# Reading a Nanobody Interface: Questions and Answers on a ClpS Binder

Target, the ATP-dependent Clp protease adapter protein ClpS from Phycisphaerales: MVTAAPRSKTDTRNRTKQPRLWHVILLDDDHHTYEYVIEMMMLVFAHSIERGFEIAETVDSEGRAICLTTHLELAELKREQMTSLGPDPRMEESAGPMTVLLEPADDGDDA

Starting binder, a nanobody: QVQLVESGGGLVQPGRSLRLSCAASGYTVEDSPSAWYRQAPGKQRELVASINPGGYEVYADSVKGRFTISRDNGKNTVYLQMNSLKPEDTAVYYCNVFIDGYWGQGTQVTVSS

Predicted starting complex, target first:
Amino acid sequence: MVTAAPRSKTDTRNRTKQPRLWHVILLDDDHHTYEYVIEMMMLVFAHSIERGFEIAETVDSEGRAICLTTHLELAELKREQMTSLGPDPRMEESAGPMTVLLEPADDGDDA
Amino acid sequence: QVQLVESGGGLVQPGRSLRLSCAASGYTVEDSPSAWYRQAPGKQRELVASINPGGYEVYADSVKGRFTISRDNGKNTVYLQMNSLKPEDTAVYYCNVFIDGYWGQGTQVTVSS
Repeated sequence: MVTAAPRSKTDTRNRTKQPRLWHVILLDDDHHTYEYVIEMMMLVFAHSIERGFEIAETVDSEGRAICLTTHLELAELKREQMTSLGPDPRMEESAGPMTVLLEPADDGDDA
Repeated sequence: QVQLVESGGGLVQPGRSLRLSCAASGYTVEDSPSAWYRQAPGKQRELVASINPGGYEVYADSVKGRFTISRDNGKNTVYLQMNSLKPEDTAVYYCNVFIDGYWGQGTQVTVSS
């Protein structure tokens, strides 16, 4: 049988393509305030206060938001920076950082 | 505009201490997060310690209890006190202030007999 859609793991592993872009995604939780998220956006990403508020609203209403879309190396650094900010001191229940995901922004795993 | 100057590295025997300094200009240490990273030959850069504007400190598991990050807002300087140094701590140490492309030159720490 001719495989019209190649098996991704085999075909993708053998091909070199332009650098993929990745979304740096912040997930909602009940242990961090809006202020914490806005401060994170300004400190880690240099977003304006207005952009930080938009992202905080998106996290609250949608459960997640894209903070930046960039190449993998910078995306990984940004995730480390975000998680290094730790718990929200405004909330006793906050025991650690918010959850940050990296997701491919395109279908760059196949040409 | 932003400048970071690391200092305080050197060659030391295991079990000894060093204090690294990161002097900043064009940037206010009190108002922003600061971090120390390290990179050993052939390894990826790793976060060692960070301090946020509120004073919250984060440490890599491998250095907890031995390293302490601190800052002196009057000198606009961030420090890393490194105690009980081990050969595994050998690396170039960089400070970072969460601004893209603004790394210092790094300071070499070598822990060897």

ClpS is an adapter that hands certain proteins to the Clp protease for degradation. Every structure here is a computer model, and every verdict of stronger, weaker or unchanged binding is likewise a calculation, not a laboratory measurement. Residues are numbered sequentially along each chain, so the nanobody numbers do not follow an antibody scheme.

The nanobody sits on a mainly helical face of ClpS. That face offers greasy side chains (L43, V44, L77, L85), charged ones (E73, E76, K78, E80) and polar ones (Q81, T83, S84), with G86 and P87 in a loop beside them. In the starting model, binder P33 in CDR1 lies against target L43 and L85. In CDR2, N52 hydrogen-bonds to the backbone of L85, Y56 covers L85, G86 and P87, and V58 meets S84. In CDR3, N96 hydrogen-bonds to Q81, F98 nestles among V44, Q81 and L85, and D100 forms a salt bridge with K78. Framework residues Y37 and W103 both rest on L77.

Each round tests one or more substitutions on the current lead, the best design so far. A substitution is kept only if the predicted binding improves.

## Round 1: Y56M/F98N

Q: Y56 in CDR2 covers target L85, G86 and P87, while F98 in CDR3 contacts V44, Q81 and L85. Methionine replaces the first and asparagine the second. Weaker or stronger: the binder with Y56M/F98N?

A: Much weaker, by prediction, so the starting design remains the current lead. The model does not settle on a reliable placement for either new side chain. A likely reason is that two aromatic rings are lost from a greasy patch, and asparagine is polar as well. The pair cannot show which loss matters more.

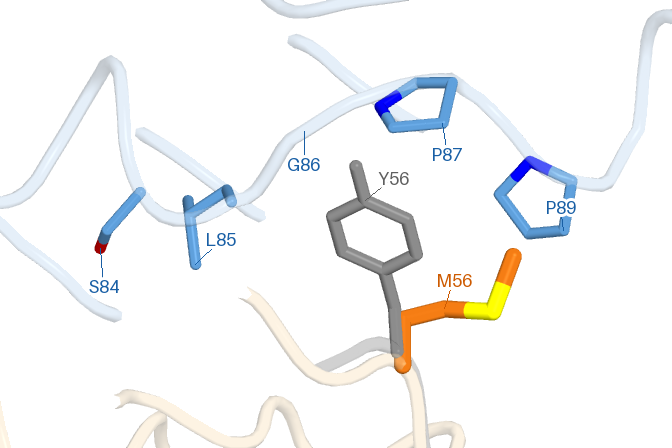
Close-up of Y56M, laid onto the earlier design's pose, with the old side chain in gray, the new one in orange and target residues S84, L85, G86, P87 and P89 in blue. These views use one predicted model apiece and draw its polar contacts as dashes; some don't hold up in repeat predictions, and the text doesn't count them.

## Round 2: P33I

Q: P33 in CDR1 lies against target L43 and L85. Isoleucine takes its place. Describe how the P33I variant is predicted to bind the target compared with the current lead.

A: It is expected to bind far more weakly, and P33 stays. No dependable position emerges for I33, so there are no new contacts to compare. Isoleucine is also greasy, so a loss of greasy character does not explain the drop, and the contacts offer no other answer.

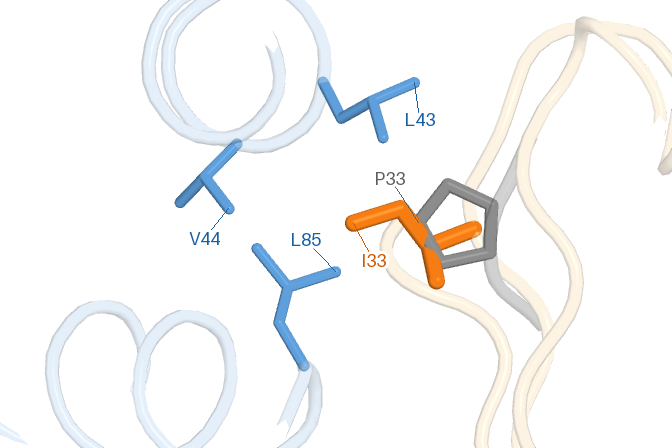
Close-up of P33I with target residues L43, V44 and L85.

## Round 3: Y56F

Q: Y56 again, this time alone. It covers target L85, G86 and P87, and phenylalanine keeps the ring while removing the hydroxyl. Does the Y56F variant enhance predicted binding of the binder to the target?

A: No, it is predicted to reduce binding greatly, and the lead does not change. F56 has no trustworthy placement in the model. Because only the hydroxyl differs, that polar group appears to matter. Yet Y56 shows no hydrogen bond to the target in the lead, so the contacts do not reveal how.

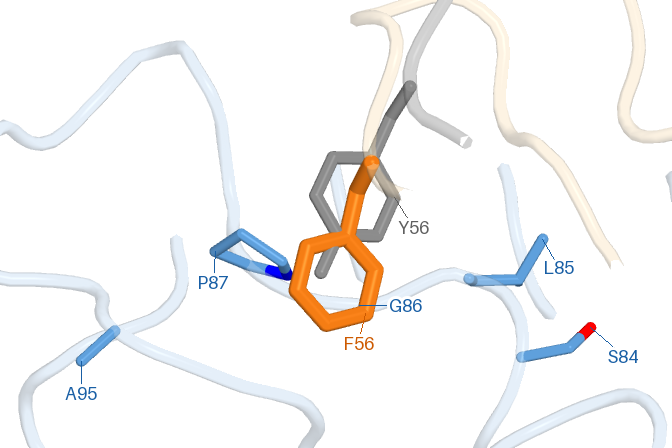
Close-up of Y56F with target residues S84, L85, G86, P87 and A95.

## Round 4: P53F

Q: P53 in CDR2 has no lasting contact with the target. Phenylalanine puts a large aromatic side chain there. Weaker or stronger: the binder with P53F?

A: Far weaker, according to the prediction, so P53 is retained. The model gives no reliable position for F53. The added bulk may be hard to accommodate, but this is only an inference, since there are no contacts before or after to support it.

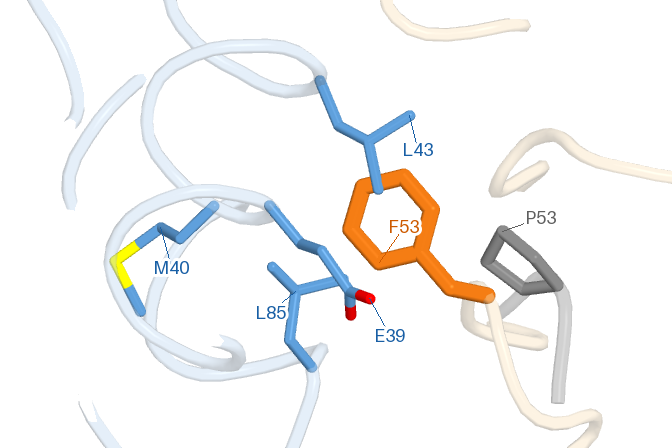
Close-up of P53F, laid onto the earlier design's pose, with target residues E39, M40, L43 and L85.

## Round 5: F98Y

Q: F98 in CDR3 contacts target V44, Q81 and L85. Tyrosine keeps the ring and adds a hydroxyl. Describe how the F98Y variant is predicted to bind the target compared with the current lead.

A: It is predicted to bind about as well as the lead, which therefore stays in place. Y98 still rests on Q81 and L85, adds S84 and forms a hydrogen bond with it, but no longer touches V44. The polar gain and the greasy loss may roughly cancel.

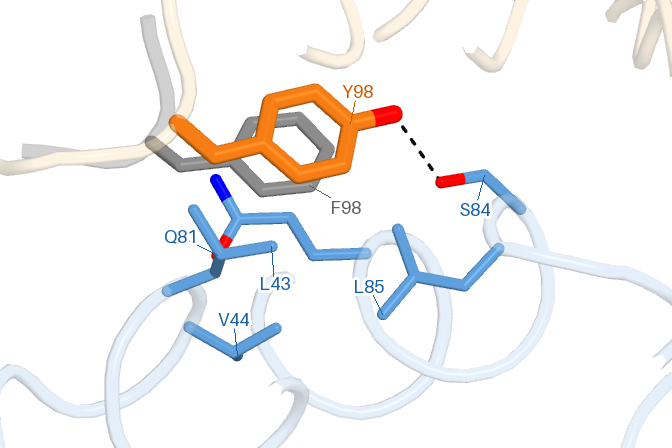
Close-up of F98Y with target residues L43, V44, Q81, S84 and L85.

## Round 6: V58N/F98Y

Q: V58 in CDR2 touches target S84, and F98 contacts V44, Q81 and L85. Asparagine replaces the valine, and F98Y is made alongside it. Does the V58N/F98Y variant enhance predicted binding of the binder to the target?

A: No, predicted binding falls sharply, and neither substitution is kept. Both new side chains lack a dependable placement. F98Y alone was close to neutral in round 5, so suspicion falls on N58, at least when it is paired with Y98. No contact shows what goes wrong.

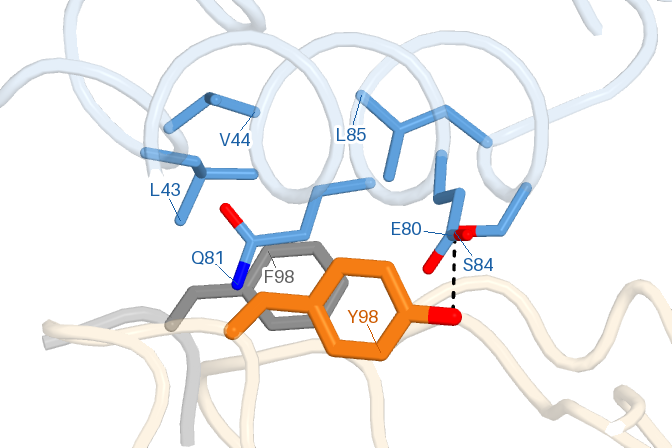
Close-up of F98Y with target residues L43, V44, E80, Q81, S84 and L85.

## Round 7: D100A

Q: D100 in CDR3 forms a salt bridge with target K78. Alanine removes the charged group. Weaker or stronger: the binder with D100A?

A: Weaker, by prediction, though the drop is smaller than in the harshest rounds. D100 stays. A100 has no confident placement, but alanine carries no charge and cannot pair with the positive K78, which is the probable reason.

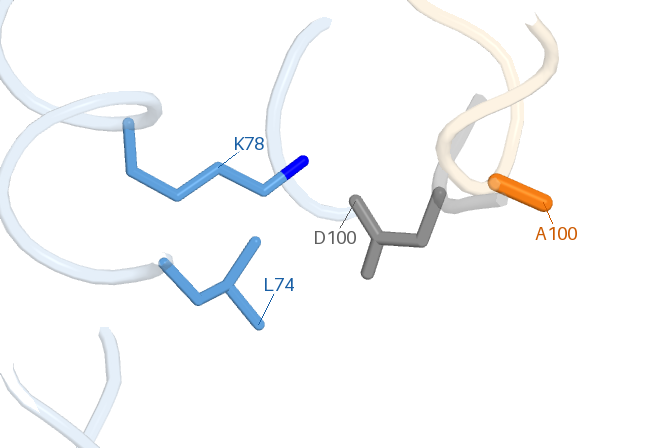
Close-up of D100A, laid onto the earlier design's pose, with target residues L74 and K78.

## Round 8: N96T/D100S

Q: Two CDR3 residues change together. N96 hydrogen-bonds to target Q81, and D100 pairs with K78. Threonine replaces the first and serine the second. Describe how the N96T/D100S variant is predicted to bind the target compared with the current lead.

A: It is expected to bind more weakly, so the lead is unchanged. Neither new residue is placed with confidence. Serine, like alanine, has no charge to offer K78, which fits the result of round 7. Whether N96T adds to the loss cannot be told from this pair.

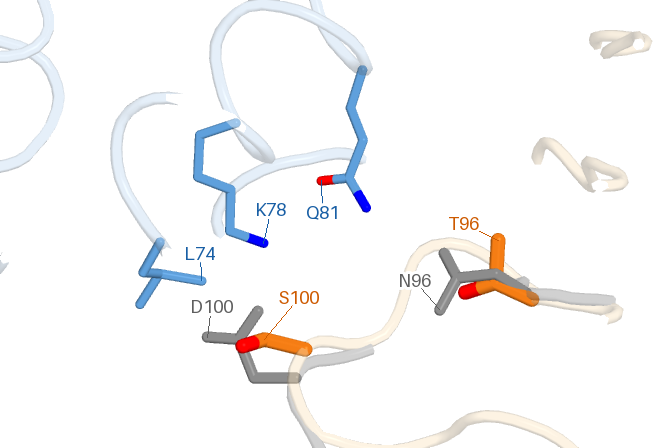
Close-up of N96T and D100S, laid onto the earlier design's pose, with target residues L74, K78 and Q81.

## Round 9: Y56T/D100N

Q: Y56 covers target L85, G86 and P87, and D100 forms its salt bridge with K78. Threonine and asparagine take their places. Does the Y56T/D100N variant enhance predicted binding of the binder to the target?

A: No, it is predicted to reduce binding by a wide margin, and both original residues remain. The model cannot place T56 or N100 reliably. Threonine has no aromatic ring and asparagine no charge, so both contacts are probably compromised, in shares this pair does not reveal.

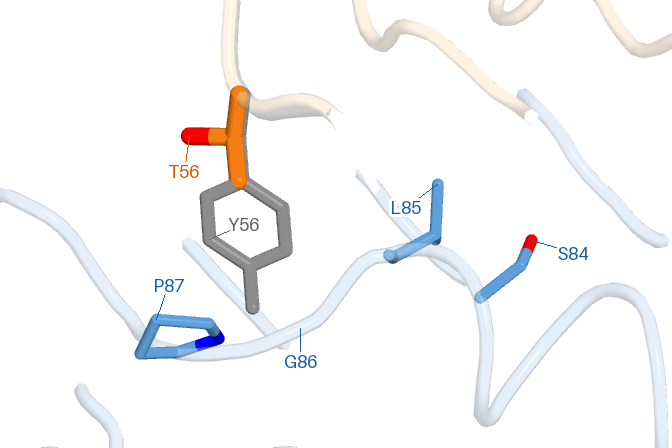
Close-up of Y56T, laid onto the earlier design's pose, with target residues S84, L85, G86 and P87.

## Round 10: V58R/F98V

Q: V58 touches target S84, and F98 contacts V44, Q81 and L85. Arginine replaces the valine, and valine replaces the phenylalanine. Weaker or stronger: the binder with V58R/F98V?

A: Stronger, by prediction, and this variant becomes the current lead. R58 forms a salt bridge with E80 and lies against T83. V98 contacts L43, V44 and Q81, giving up L85, while P33 gains contact with S84. The opposite charges of R58 and E80 plausibly help, but the two substitutions were not tested apart.

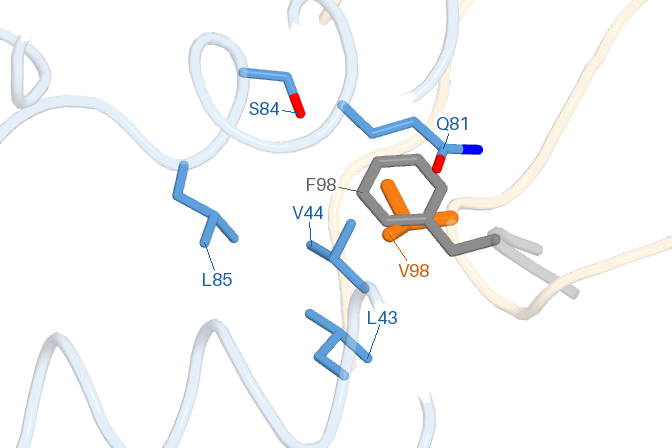
Close-up of F98V with target residues L43, V44, Q81, S84 and L85.

## Round 11: P33S

Q: In the current lead, which now carries R58 and V98, P33 rests on target S84 and L85. Serine takes its place. Describe how the P33S variant is predicted to bind the target compared with the current lead.

A: It is predicted to bind far more weakly, and P33 is retained. S33 has no reliable placement. Serine is small and polar, so it probably offers less to L85, though the failure of greasy I33 in round 2 warns that this cannot be the whole story.

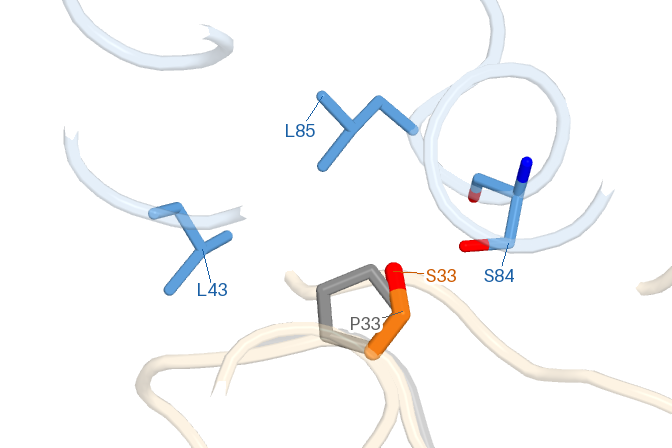
Close-up of P33S, laid onto the earlier design's pose, with target residues L43, S84 and L85.

## Round 12: S32D/R58Y

Q: S32 in CDR1 touches target L43, and R58 pairs with E80 while lying against T83. Aspartate replaces the serine, and tyrosine replaces the arginine. Does the S32D/R58Y variant enhance predicted binding of the binder to the target?

A: Yes, predicted binding improves, and the pair enters the current lead. Y58 hydrogen-bonds to E80 and rests on E80 and S84, whereas D32 has no steady contact. The whole pose shifts. Y37 trades L77 for a hydrogen bond to Q81, L47 and I99 reach Q81, P33 leaves S84, and V98 leaves V44. Tyrosine can meet E80 through both its ring and its hydroxyl, which may help, but the pair does not isolate it.

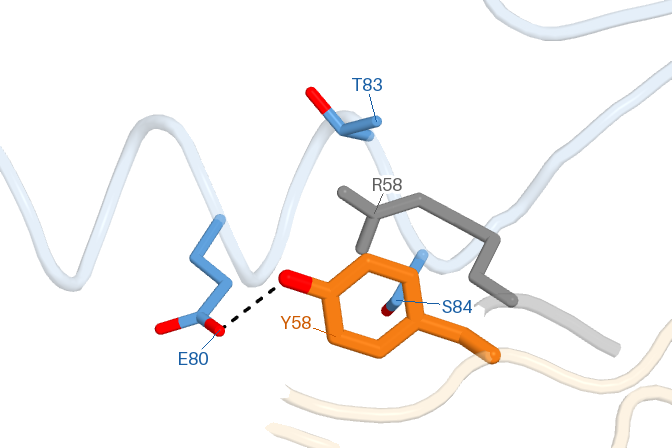
Close-up of R58Y with target residues E80, T83 and S84.

## Round 13: V98T

Q: In the current lead, V98 lies against target L43. Threonine is of similar size but more polar. Weaker or stronger: the binder with V98T?

A: Stronger, by prediction, so T98 is carried forward. T98 itself only grazes L43, less than valine did. Elsewhere, framework residue Q44 gains a hydrogen bond to E73. That bond may contribute, but the contacts of T98 do not account for the improvement.

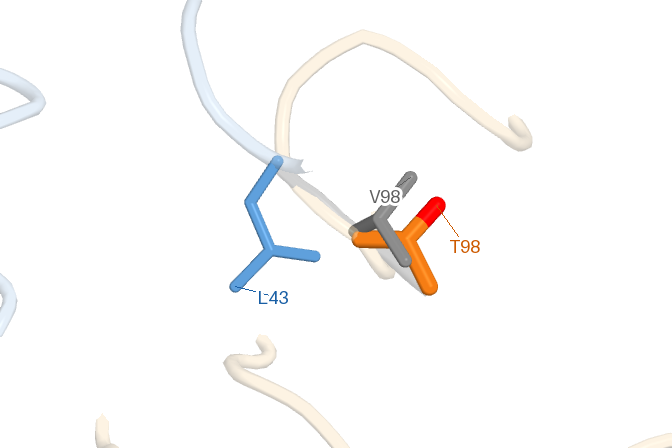
Close-up of V98T with target residue L43.

## Round 14: Y58K/T98V

Q: Y58 hydrogen-bonds to target E80 and rests on E80 and S84, while T98 grazes L43. Lysine replaces the tyrosine, and valine returns at position 98. Describe how the Y58K/T98V variant is predicted to bind the target compared with the current lead.

A: It is expected to bind much more weakly, and the lead keeps Y58 and T98. K58 hydrogen-bonds to the backbone of E80 and to T83, and V98 contacts Q81, also through a backbone hydrogen bond. The pose shifts: P33 moves from L43 to S84, Y56 gains P97, and the bonds from Y37 to Q81 and from Q44 to E73 disappear. Lysine has no aromatic ring to replace tyrosine's, a possible cause, although T98V changes at the same time.

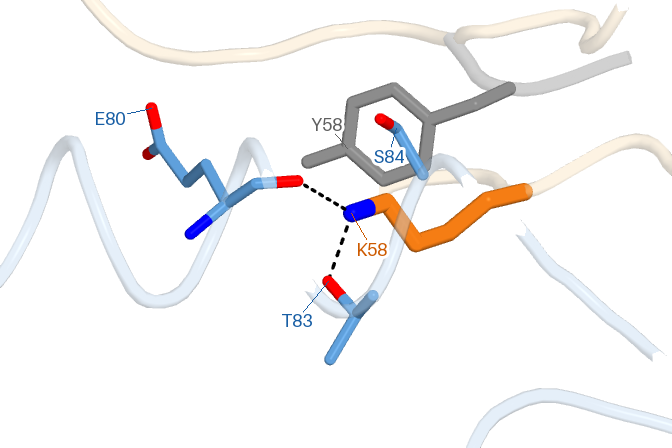
Close-up of Y58K with target residues E80, T83 and S84.

## Round 15: D32L/T98S

Q: D32 and T98 each make only slight contact with target L43. Leucine replaces the aspartate, and serine replaces the threonine. Does the D32L/T98S variant enhance predicted binding of the binder to the target?

A: No, predicted binding is about the same, and the lead stands. L32 finds no steady partner, S98 still just brushes L43, and P33 loses its contact with L43. Since both original side chains did little at the interface, a small net effect is unsurprising, though two opposing effects could also hide here.

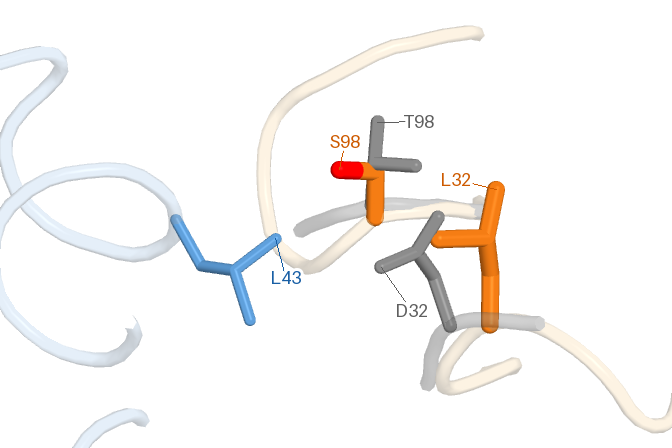
Close-up of D32L and T98S with target residue L43.

## Round 16: P33L

Q: P33 rests on target L43 in the current lead. Leucine is greasy too, but larger and more flexible. Weaker or stronger: the binder with P33L?

A: Neither, by prediction; the two are about level, and P33 stays. L33 makes only faint contact with S84 and L85. Y56 loses L85, D100 loses its salt bridge with K78, and Q44 now hydrogen-bonds to the backbone of E73 instead of its side chain. These losses would suggest a weaker binder, so the contacts do not explain the level result.

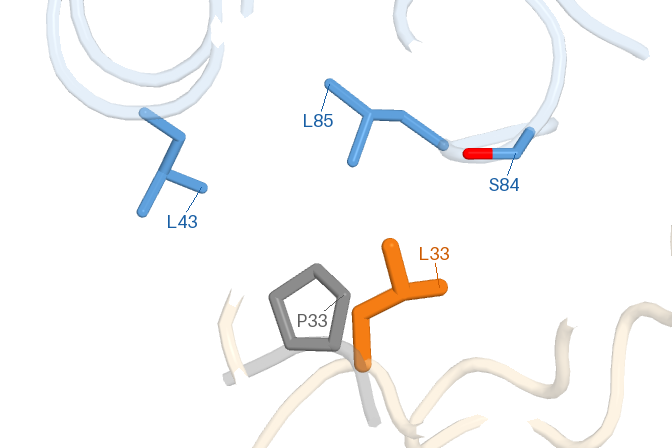
Close-up of P33L with target residues L43, S84 and L85.

## Round 17: D32G

Q: D32 scarcely meets target L43. Glycine removes the side chain altogether. Describe how the D32G variant is predicted to bind the target compared with the current lead.

A: It is predicted to bind more tightly, and it becomes the current lead. G32 has no steady contact, and the hydrogen bond from Q44 to E73 is lost. Nothing in the contacts explains the gain. One possibility is that an acidic side chain was poorly suited to a face that carries several glutamates.

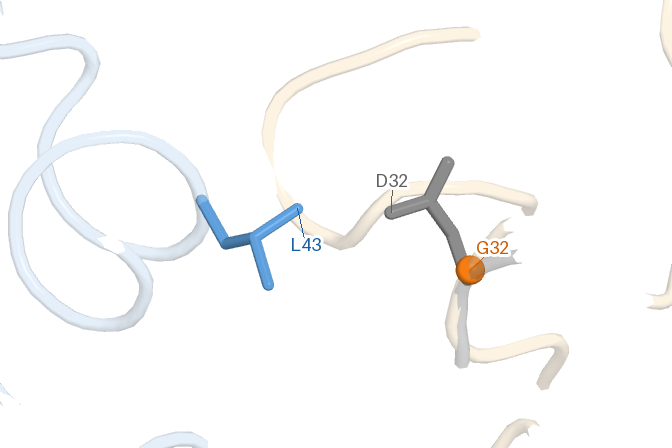
Close-up of D32G with target residue L43.

## The design that emerges

The best design overall is the round 17 variant, which differs from the start by S32G, V58Y and F98T. It is predicted to bind far better than the starting nanobody, and its modelled interface is confident.

Final binder: QVQLVESGGGLVQPGRSLRLSCAASGYTVEDGPSAWYRQAPGKQRELVASINPGGYEYYADSVKGRFTISRDNGKNTVYLQMNSLKPEDTAVYYCNVTIDGYWGQGTQVTVSS

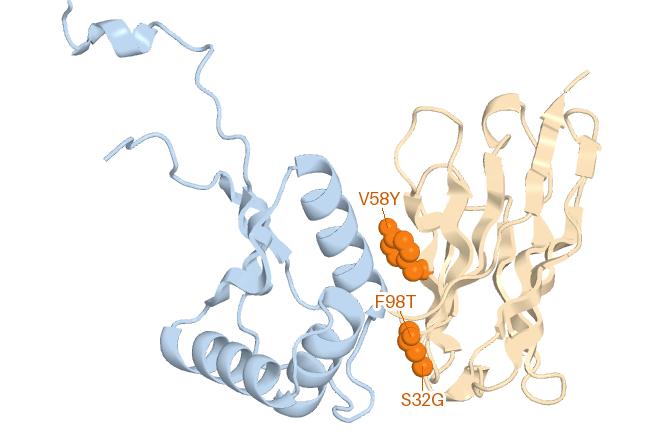
The whole final complex, with the target in pale blue, the binder in pale orange and the side chains that differ from the start shown as orange spheres.

## What this target wants from a binder

The predictions favor a greasy and aromatic core around target L43 and L85, with polar contacts to E80 and Q81 at its edge. Y56 is the clearest position to leave alone: all three variants that changed it fell far behind, including Y56F, which kept the ring. In the final model it covers S84, L85, G86 and P87. N52, never varied, hydrogen-bonds to the backbone of L85.

Position 33 favors proline, which finally rests on L43 and L85. Isoleucine and serine were strongly disfavored in earlier leads, while leucine was tolerated in a later one, so greasiness alone is not the rule.

Position 58 should answer E80. Arginine and then tyrosine arrived in improved pairs, whereas asparagine and lysine appeared in pairs that fell far behind. The lysine result suggests that a positive charge is not enough by itself. Tyrosine ends with a hydrogen bond to E80 and contact with S84.

At position 98, a large ring is not required. Threonine beat valine in a direct comparison, even with less contact, while the neighboring I99 finally covers L43, V44, Q81 and L85. Position 32 seems to ask for little, and glycine is favored there over aspartate.

D100 is best kept. Every variant that changed it lost ground, and D100A did so alone. Its salt bridge with K78 is absent from the final contacts, however, where its backbone instead hydrogen-bonds with that of L43. In the framework, Y37 hydrogen-bonds to Q81, while Q44 and L47 rest on E73 and E80.

What the predictions advise against is trimming Y56, placing a bulky ring at position 53, or judging a substitution by its own contacts alone, since two of the gains came where the new side chain touched little or nothing.